User: The target is a bacterial lipoyl-binding domain-containing protein: MPDLKLAFTAEELGAEKGLLVKWEKELGDWVRKHEVIAICQTNGRKISLKAPVQGVLQKILVEANAYFDAGTVLGILRTVMGGT

The starting nanobody, numbered sequentially, is: QVQLQESGGGLVQAGGSLTLSCAVSGLTGNGISDGWFRQAPGKEREFVAAIKIRTGRTYYTDSVKGRFTISRDNAKNTVFLQMNSLKPEDTAVYYCAASSVRRDPVTGILESILYWGQGTQVTVSS

Here is the predicted structure of the unmutated complex.
């Protein structure tokens, strides 16, 4: 299955920019659906990047303590379809 | 060269048990997680279980919790799947998988790589 881009839509972020506070997963980690992958902040509030499907964290593209714009690809999830 | 060698598949009656094993070579020091996936005819490959090499933390799909146990012998780089209370719906080809990290030679970015075994058939008769 293809790789999935991990990003916040502008609606999800509710702002133009976010701060990537920390990654909760490492490259090569198996992640379950809805598991938190990273902790971010926007407008002083916490927002979590969650796995929309299960897979493997394949790439990290925005490092911890970096600001990012809405829509910026924060990382890549290698999906493994069919899991529950 | 990375190689994953699965064994332990076979035919078993419902309610029975089976142990799968997978020897992983070529990833010394680079391995992150090992896992088991399965694919029944006409279905997509699905996650079954995984174990993180560094911590031993385990993960299971809901349908196998309490029946299947993943474990790893770190000295032998071998991952196991103990399957108890087997049901006909567990019938599938079971694949061993391993993840590692490398630096992409073009971009210079660290990325994870997923390796697959060739699969072993498990058939659970009613």
């Amino acid at each position: 299955m293809p790789d999935l881009k991990l990003a916040f839509t502008a609606e999800e972020l509710g702002a133009e920019k976010g701060l990537l506070v920390k990654w909760e997963k490492e490259l090569g980690d198996w992640v379950r659906k809805h598991e938190v992958i990273a902790i971010c902040q926007t407008n002083g509030r916490k927002i979590s990047l969650k796995a929309p499907v299960q897979g493997v964290l394949q790439k990290i593209l925005v490092e911890a303590n970096a600001y990012f714009d809405a829509g910026t690809v924060l990382g890549i999830l290698r999906t493994v379809m069919g899991g529950t | 060269q990375v190689q994953l060698q699965e064994s332990g598949g076979g035919l078993v009656q419902a309610g029975g048990s089976l142990t799968l094993s997978c020897a992983v070579s070529g990833l010394t020091g680079n391995g992150i997680s090992d896992g088991w996936f399965r694919q029944a005819p006409g279905k997509e490959r699905e996650f079954v279980a995984a174990i993180k090499i560094r911590t031993g933390r385990t993960y299971y799909t809901d349908s196998v919790k309490g029946r299947f146990t993943i474990s790893r012998d770190n000295a032998k780089n071998t991952v196991f799947l103990q399957m108890n209370s087997l049901k006909p719906e567990d019938t599938a080809v079971y694949y061993c998988a391993a993840s590692s990290v490398r630096r992409d030679p073009v971009t210079g970015i660290l990325e994870s790589i997923l390796y697959w075994g060739q699969g072993t058939q498990v058939t659970v008769s009613s």

Expert: All structures and binding outcomes here are predictions, with no measurements behind them.

User: The binder's Ser112, in CDR3, hydrogen-bonds to the backbone of target Leu57 and Gln58. Is S112A worth pursuing?

Expert: Yes, it is predicted to bind better and becomes the parent. Alanine gives up the Leu57 bond, keeps the backbone pairing with Gln58 and rests against that residue. A snug methyl probably suits this spot better than a hydroxyl.

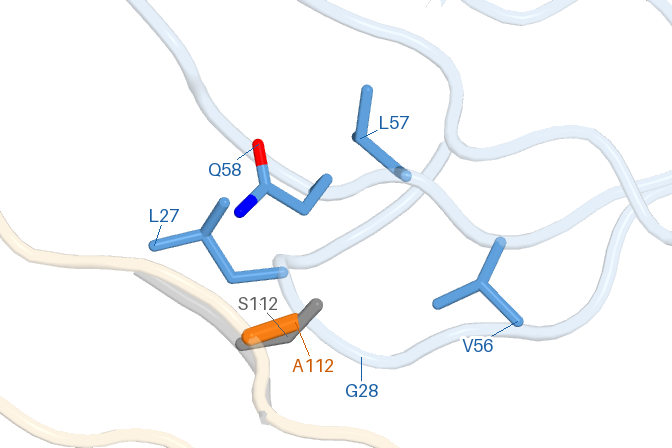
S112A beside target Leu57 and Gln58, with the old side chain gray, the new one orange and target residues blue. Throughout, dashed lines are the polar contacts of just the one model drawn; the description keeps to bonds found in a majority of the models.

User: Neighboring Glu111 lies against target Lys59. Evaluate the effect of E111T on affinity.

Expert: No discernible effect is predicted, so the parent stays. Threonine hydrogen-bonds to Lys59 and touches target Gln58, perhaps offsetting the lost charge.

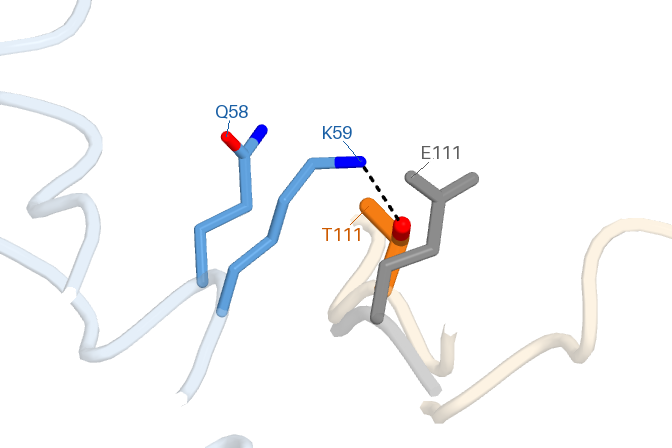
E111T with target Gln58 and Lys59.

User: Binder Gly35 grazes target Trp30, Ala50 presses against it, Tyr59 skims target Lys25, Arg32 and Glu35, and Val101 touches target Leu27. Does G35E+A50L+Y59L+V101N weaken binding?

Expert: Yes, it is predicted to be far weaker, with no reliable placement on the target. Crowding around Trp30 is plausible, but no single edit can be blamed.

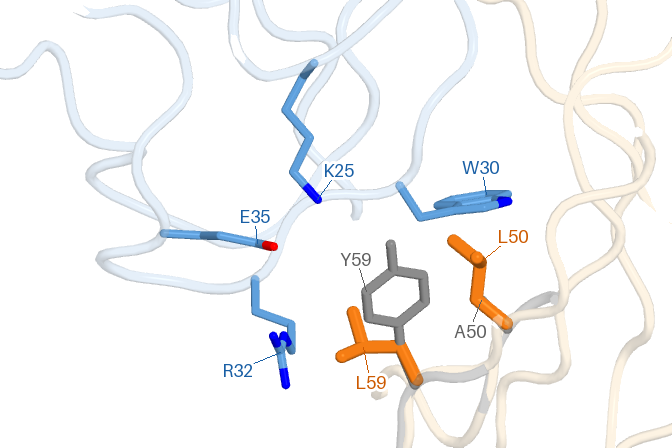
Y59L and A50L on the parent's pose, near target Lys25, Trp30, Arg32 and Glu35.

User: Binder Lys52 forms salt bridges with target Glu26 and Asp29, while Ser99 hydrogen-bonds to target Gly28's backbone. With K52R+S99P+V101W+E111D, which also alters the Leu27 and Lys59 contacts, is binding tightened or loosened?

Expert: Greatly loosened, by the look of the prediction, and no dependable pose emerges. Proline removes a hydroxyl and tryptophan adds bulk, though their effects cannot be separated from the others.

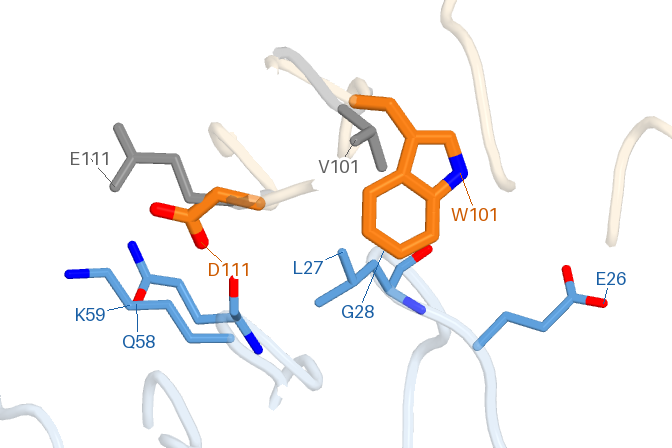
E111D and V101W on the parent's pose, near target Leu27, Gly28 and Lys59.

User: Ile32 in CDR1 rests on target Gly28. Is I32V worth pursuing?

Expert: Yes, predicted binding improves, making this the parent. The shorter valine touches the same glycine, so the contacts do not explain the gain.

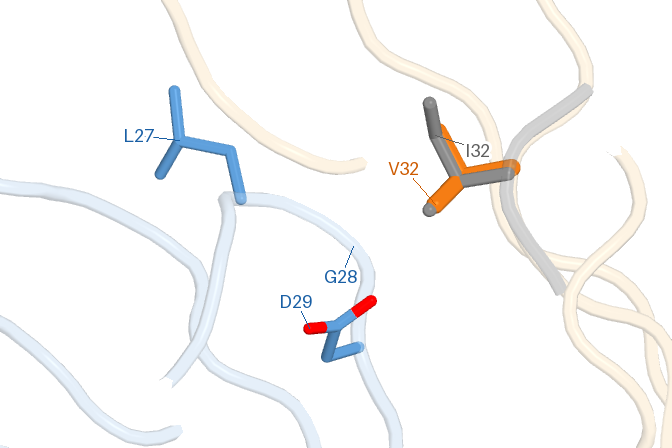
I32V beside target Gly28.

User: Glu111 still lies against target Lys59. Evaluate E111T in this parent.

Expert: Again, predicted affinity hardly moves, and the edit is left out. Threonine touches Gln58 and hydrogen-bonds to Lys59, suggesting a neutral polar group suffices.

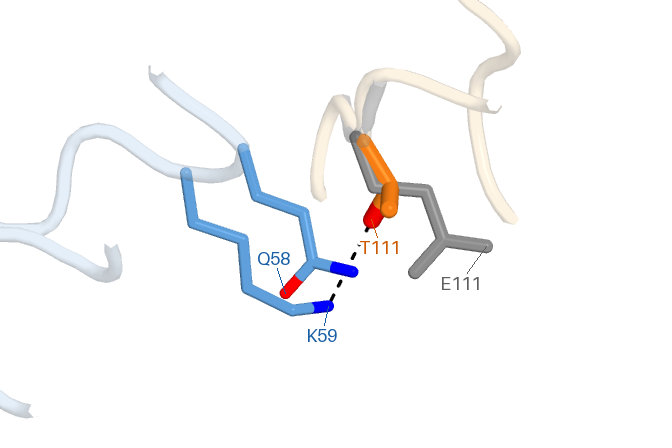
E111T with target Gln58 and Lys59.

User: Gly35 in CDR1 only brushes target Trp30. I wonder whether G35E alone makes a weaker binder.

Expert: Yes, a far weaker one in the prediction. Glutamate hydrogen-bonds to Trp30 and pairs with target Arg78, but the binder shifts, losing framework contacts with target Arg32, Gln54 and Gly82. There seems to be no room for it in the original pose.

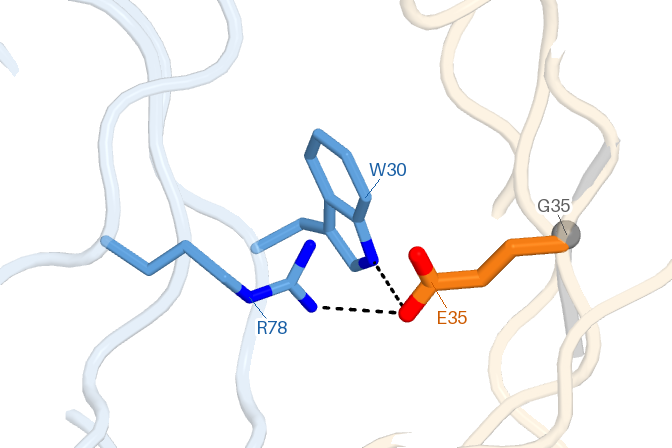
G35E near target Trp30 and Arg78, with the old binder laid onto the new pose.

User: Leu114 in CDR3 nestles against target Trp30, Val56 and Arg78. Does L114F tighten or loosen binding?

Expert: It loosens modelled binding sharply. Phenylalanine retains only Val56, and binder Leu110 loses target Leu27. The rigid ring is probably too bulky here.

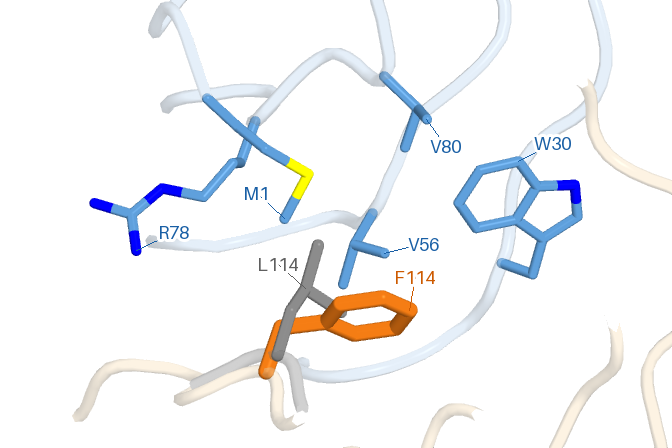
L114F among target Trp30, Val56 and Arg78.

User: Arg54 in CDR2 forms a salt bridge with target Glu26. Is R54K worth pursuing?

Expert: Not for binding, which is predicted to be unchanged. Lysine finds no lasting partner, so that bridge looks dispensable.

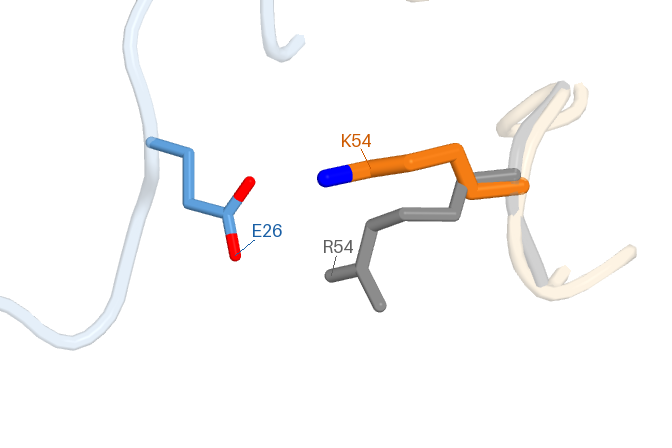
R54K near target Glu26.

User: Val101 in CDR3 touches target Leu27. Evaluate V101T.

Expert: Computed affinity is about the same, and valine stays. Threonine keeps the contact, probably because it has a similar branched shape.

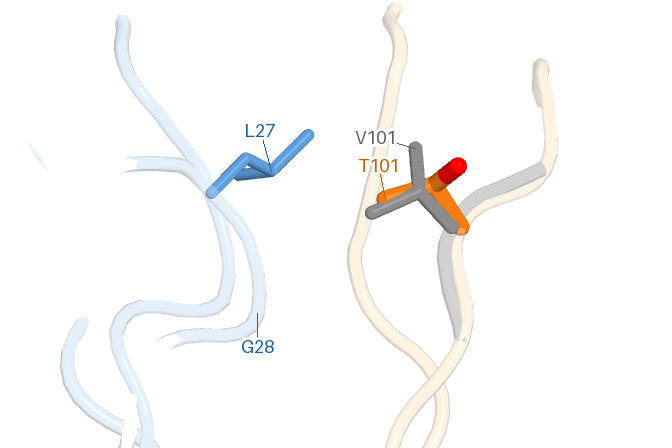
V101T beside target Leu27 and Gly28.

User: Ala112 leans on target Gln58 and pairs with its backbone. Would A112G make a weaker binder?

Expert: Yes, weaker by prediction. The backbone bond survives, but the packing against Gln58 goes, as does binder Leu110's contact with target Leu27. Alanine's methyl likely provides both contact and loop stiffness.

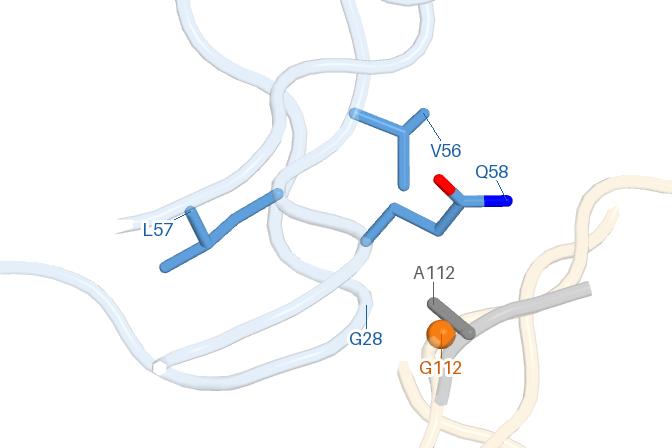
A112G beside target Leu57 and Gln58.

User: In CDR3, Ile109 has no stable partner, Leu110 touches target Leu27, Glu111 meets Lys59, and Leu114 meets Trp30, Val56 and Arg78. With I109E+L110R+E111T+L114A, is binding tightened or loosened?

Expert: Greatly tightened in the prediction, and this candidate becomes the parent. Glu109 forms a salt bridge with Lys59, Thr111 hydrogen-bonds to it and touches Gln58, Arg110 keeps Leu27, and Ala114 keeps only Trp30. Binder Ser33 and Ser99 gain contacts with Trp30, and binder Arg45 with target Val80. Better charge pairing and closer seating may both contribute, but no edit earns individual credit.

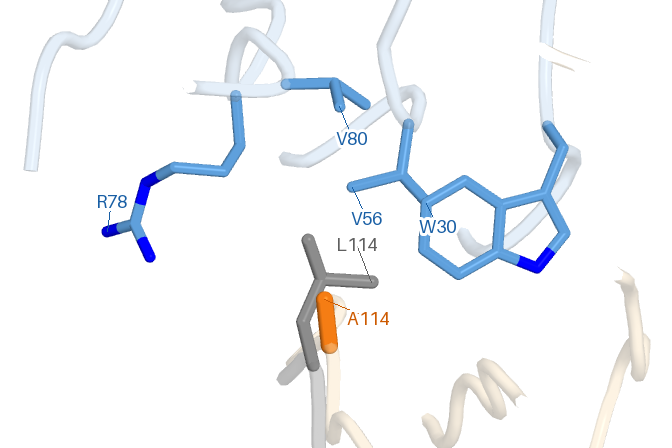
L114A among target Trp30, Val56, Arg78 and Val80.

User: Ser99 in CDR3 hydrogen-bonds to target Gly28's backbone and lies against Gly28 and Trp30. Is S99Q worth pursuing?

Expert: No, it is predicted to bind much worse. Glutamine reaches target Val56 but loses the hydrogen bond and the Trp30 contact. Despite some new contacts elsewhere, binder Ser33 loses its bond to Trp30, and Arg45 leaves target Gln54 and Val80. The longer side chain probably unseats the binder.

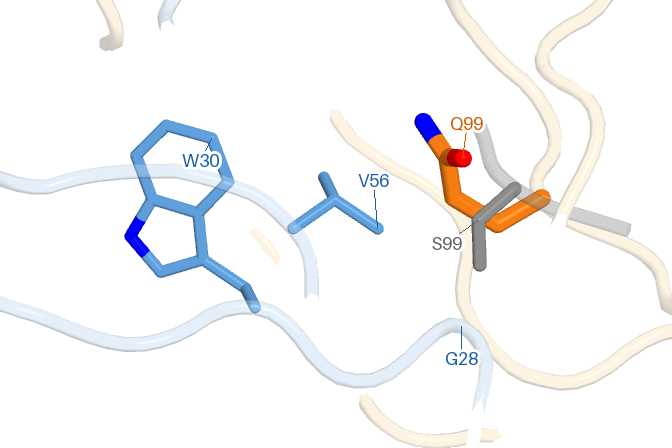
S99Q among target Gly28, Trp30 and Val56.

User: Val106 in CDR3 makes no persistent target contact. Evaluate V106A.

Expert: No discernible effect is predicted, and the parent stands. Alanine also stays clear of the target, which likely explains the indifference.

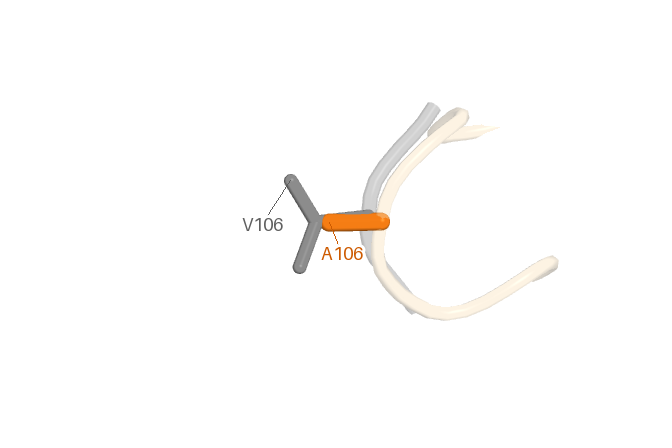
V106A, with no target residue close enough to draw.

User: Returning to Ser99, against target Gly28 and Trp30, does S99I weaken binding?

Expert: Yes, predicted binding is weaker. Isoleucine touches both and adds Val56, but cannot form the Gly28 hydrogen bond. Binder Ser33 and Ala114 lose contacts with Trp30, and Tyr60 loses its bond to target Arg32. Added bulk again seems to disturb the fit.

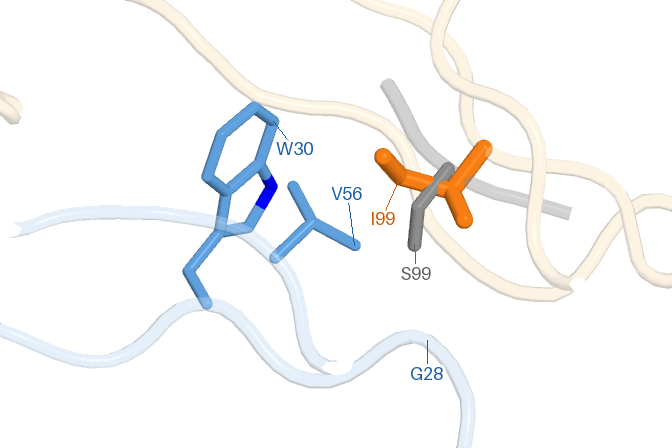
S99I among target Gly28, Trp30 and Val56.

User: Ser33 in CDR1 hydrogen-bonds to target Trp30 through its backbone. Does S33A tighten or loosen binding?

Expert: Seemingly neither, in the prediction, so serine stays. The bond needs no hydroxyl and persists, although binder Arg54 loses its bridge to target Glu26.

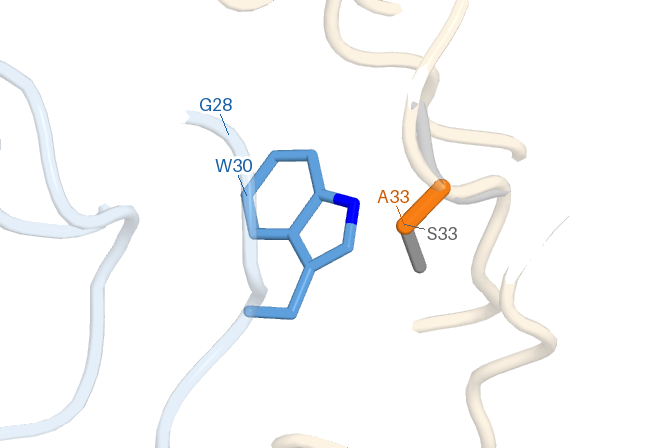
S33A near target Gly28 and Trp30.

User: Binder Val32 rests on target Gly28. Is the reversal V32I worth pursuing?

Expert: Not for binding; it is computed to be about equal, and valine remains. Both touch Gly28, so valine's earlier advantage may depend on the surrounding sequence.

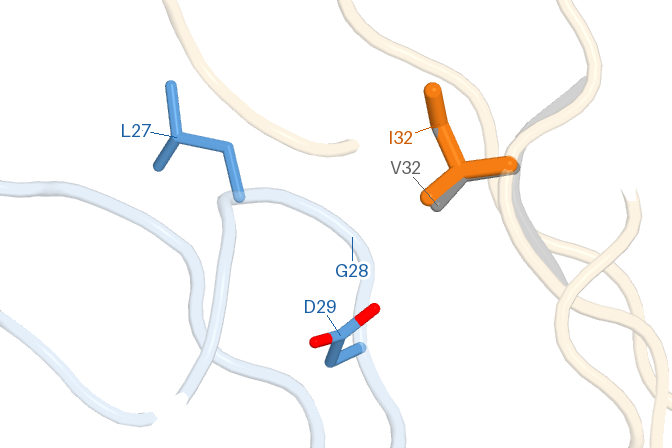
V32I beside target Gly28.

User: Binder Lys52 pairs with target Glu26 and Asp29, Ala98 grazes Trp30, Ser99 bonds to Gly28, and Glu109 pairs with Lys59. Evaluate K52R+A98V+S99L+E109D.

Expert: Predicted affinity decreases steeply. Arg52 keeps both bridges, but Val98 has no steady contact and the shorter Asp109 scarcely reaches Lys59. Leu99 touches more of the target yet lacks the Gly28 bond, while binder Val32 leaves Gly28. Crowding and lost charge pairing are both plausible causes.

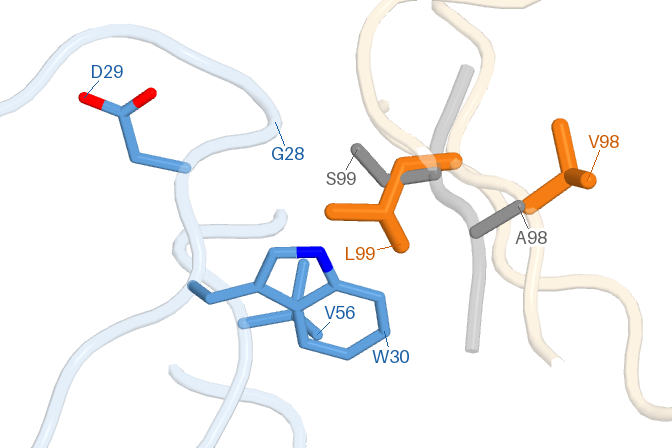
S99L and A98V near target Gly28, Asp29, Trp30 and Val56.

User: Binder Asp34 skims target Trp30, Ala50 and Ser99 lie against it, and Glu109 pairs with target Lys59. Does D34N+A50V+S99N+E109R make a weaker binder?

Expert: Yes, far weaker by prediction, with no trustworthy pose. Arginine could repel Lys59 and larger residues could crowd Trp30, but the causes are unresolved.

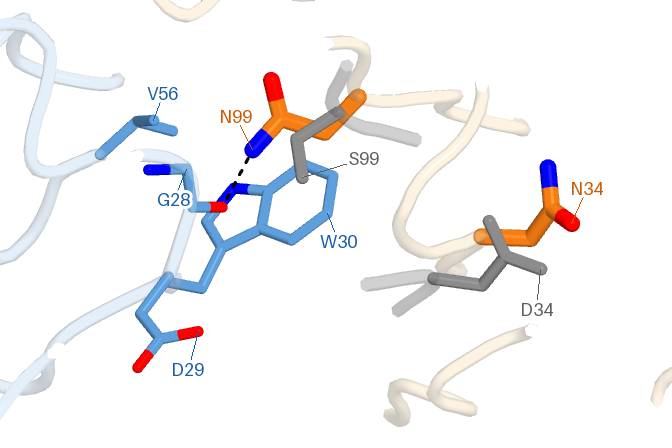
S99N and D34N on the parent's pose, near target Gly28, Asp29, Trp30 and Val56.

User: Which design is best overall, and what does this target want?

Expert: The best carries I32V+I109E+L110R+E111T+S112A+L114A and is predicted to bind far better than the start: QVQLQESGGGLVQAGGSLTLSCAVSGLTGNGVSDGWFRQAPGKEREFVAAIKIRTGRTYYTDSVKGRFTISRDNAKNTVFLQMNSLKPEDTAVYYCAASSVRRDPVTGERTAIAYWGQGTQVTVSS

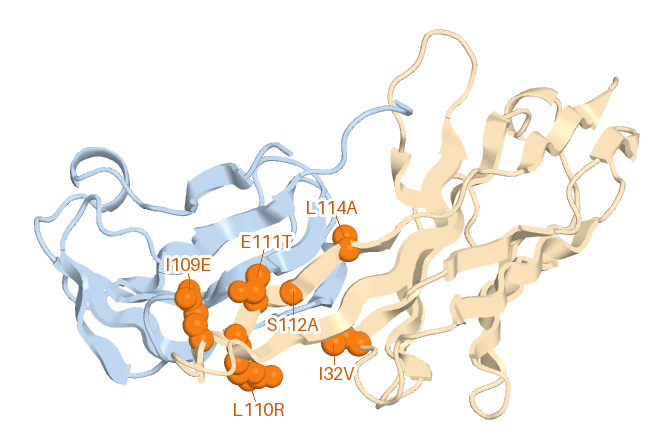
The final complex, with the target pale blue, the binder pale orange and changed side chains as orange spheres.

The predictions favor a close fit around target Trp30, lined by binder Ala50, Ala97, Ser99 and Ala114 and the aromatic Phe37 and Trp116. Small side chains suit this region, notably glycine at binder position 35 and serine at 99, which bonds to target Gly28.

Along target Gln58 and Lys59, they favor alanine at binder position 112 and, as a group, Glu109, Arg110, Thr111 and Ala114. Binder Lys52 supplies a positive charge for target Glu26 and Asp29, although it is never edited alone. Binder positions 32, 33, 54, 101 and 106 tolerate the conservative edits tried.

The predictions argue against glutamate at 35, larger residues at 99, phenylalanine at 114 and glycine at 112. Extra contacts near Trp30 appear not to pay when they disturb how the rest of the binder sits.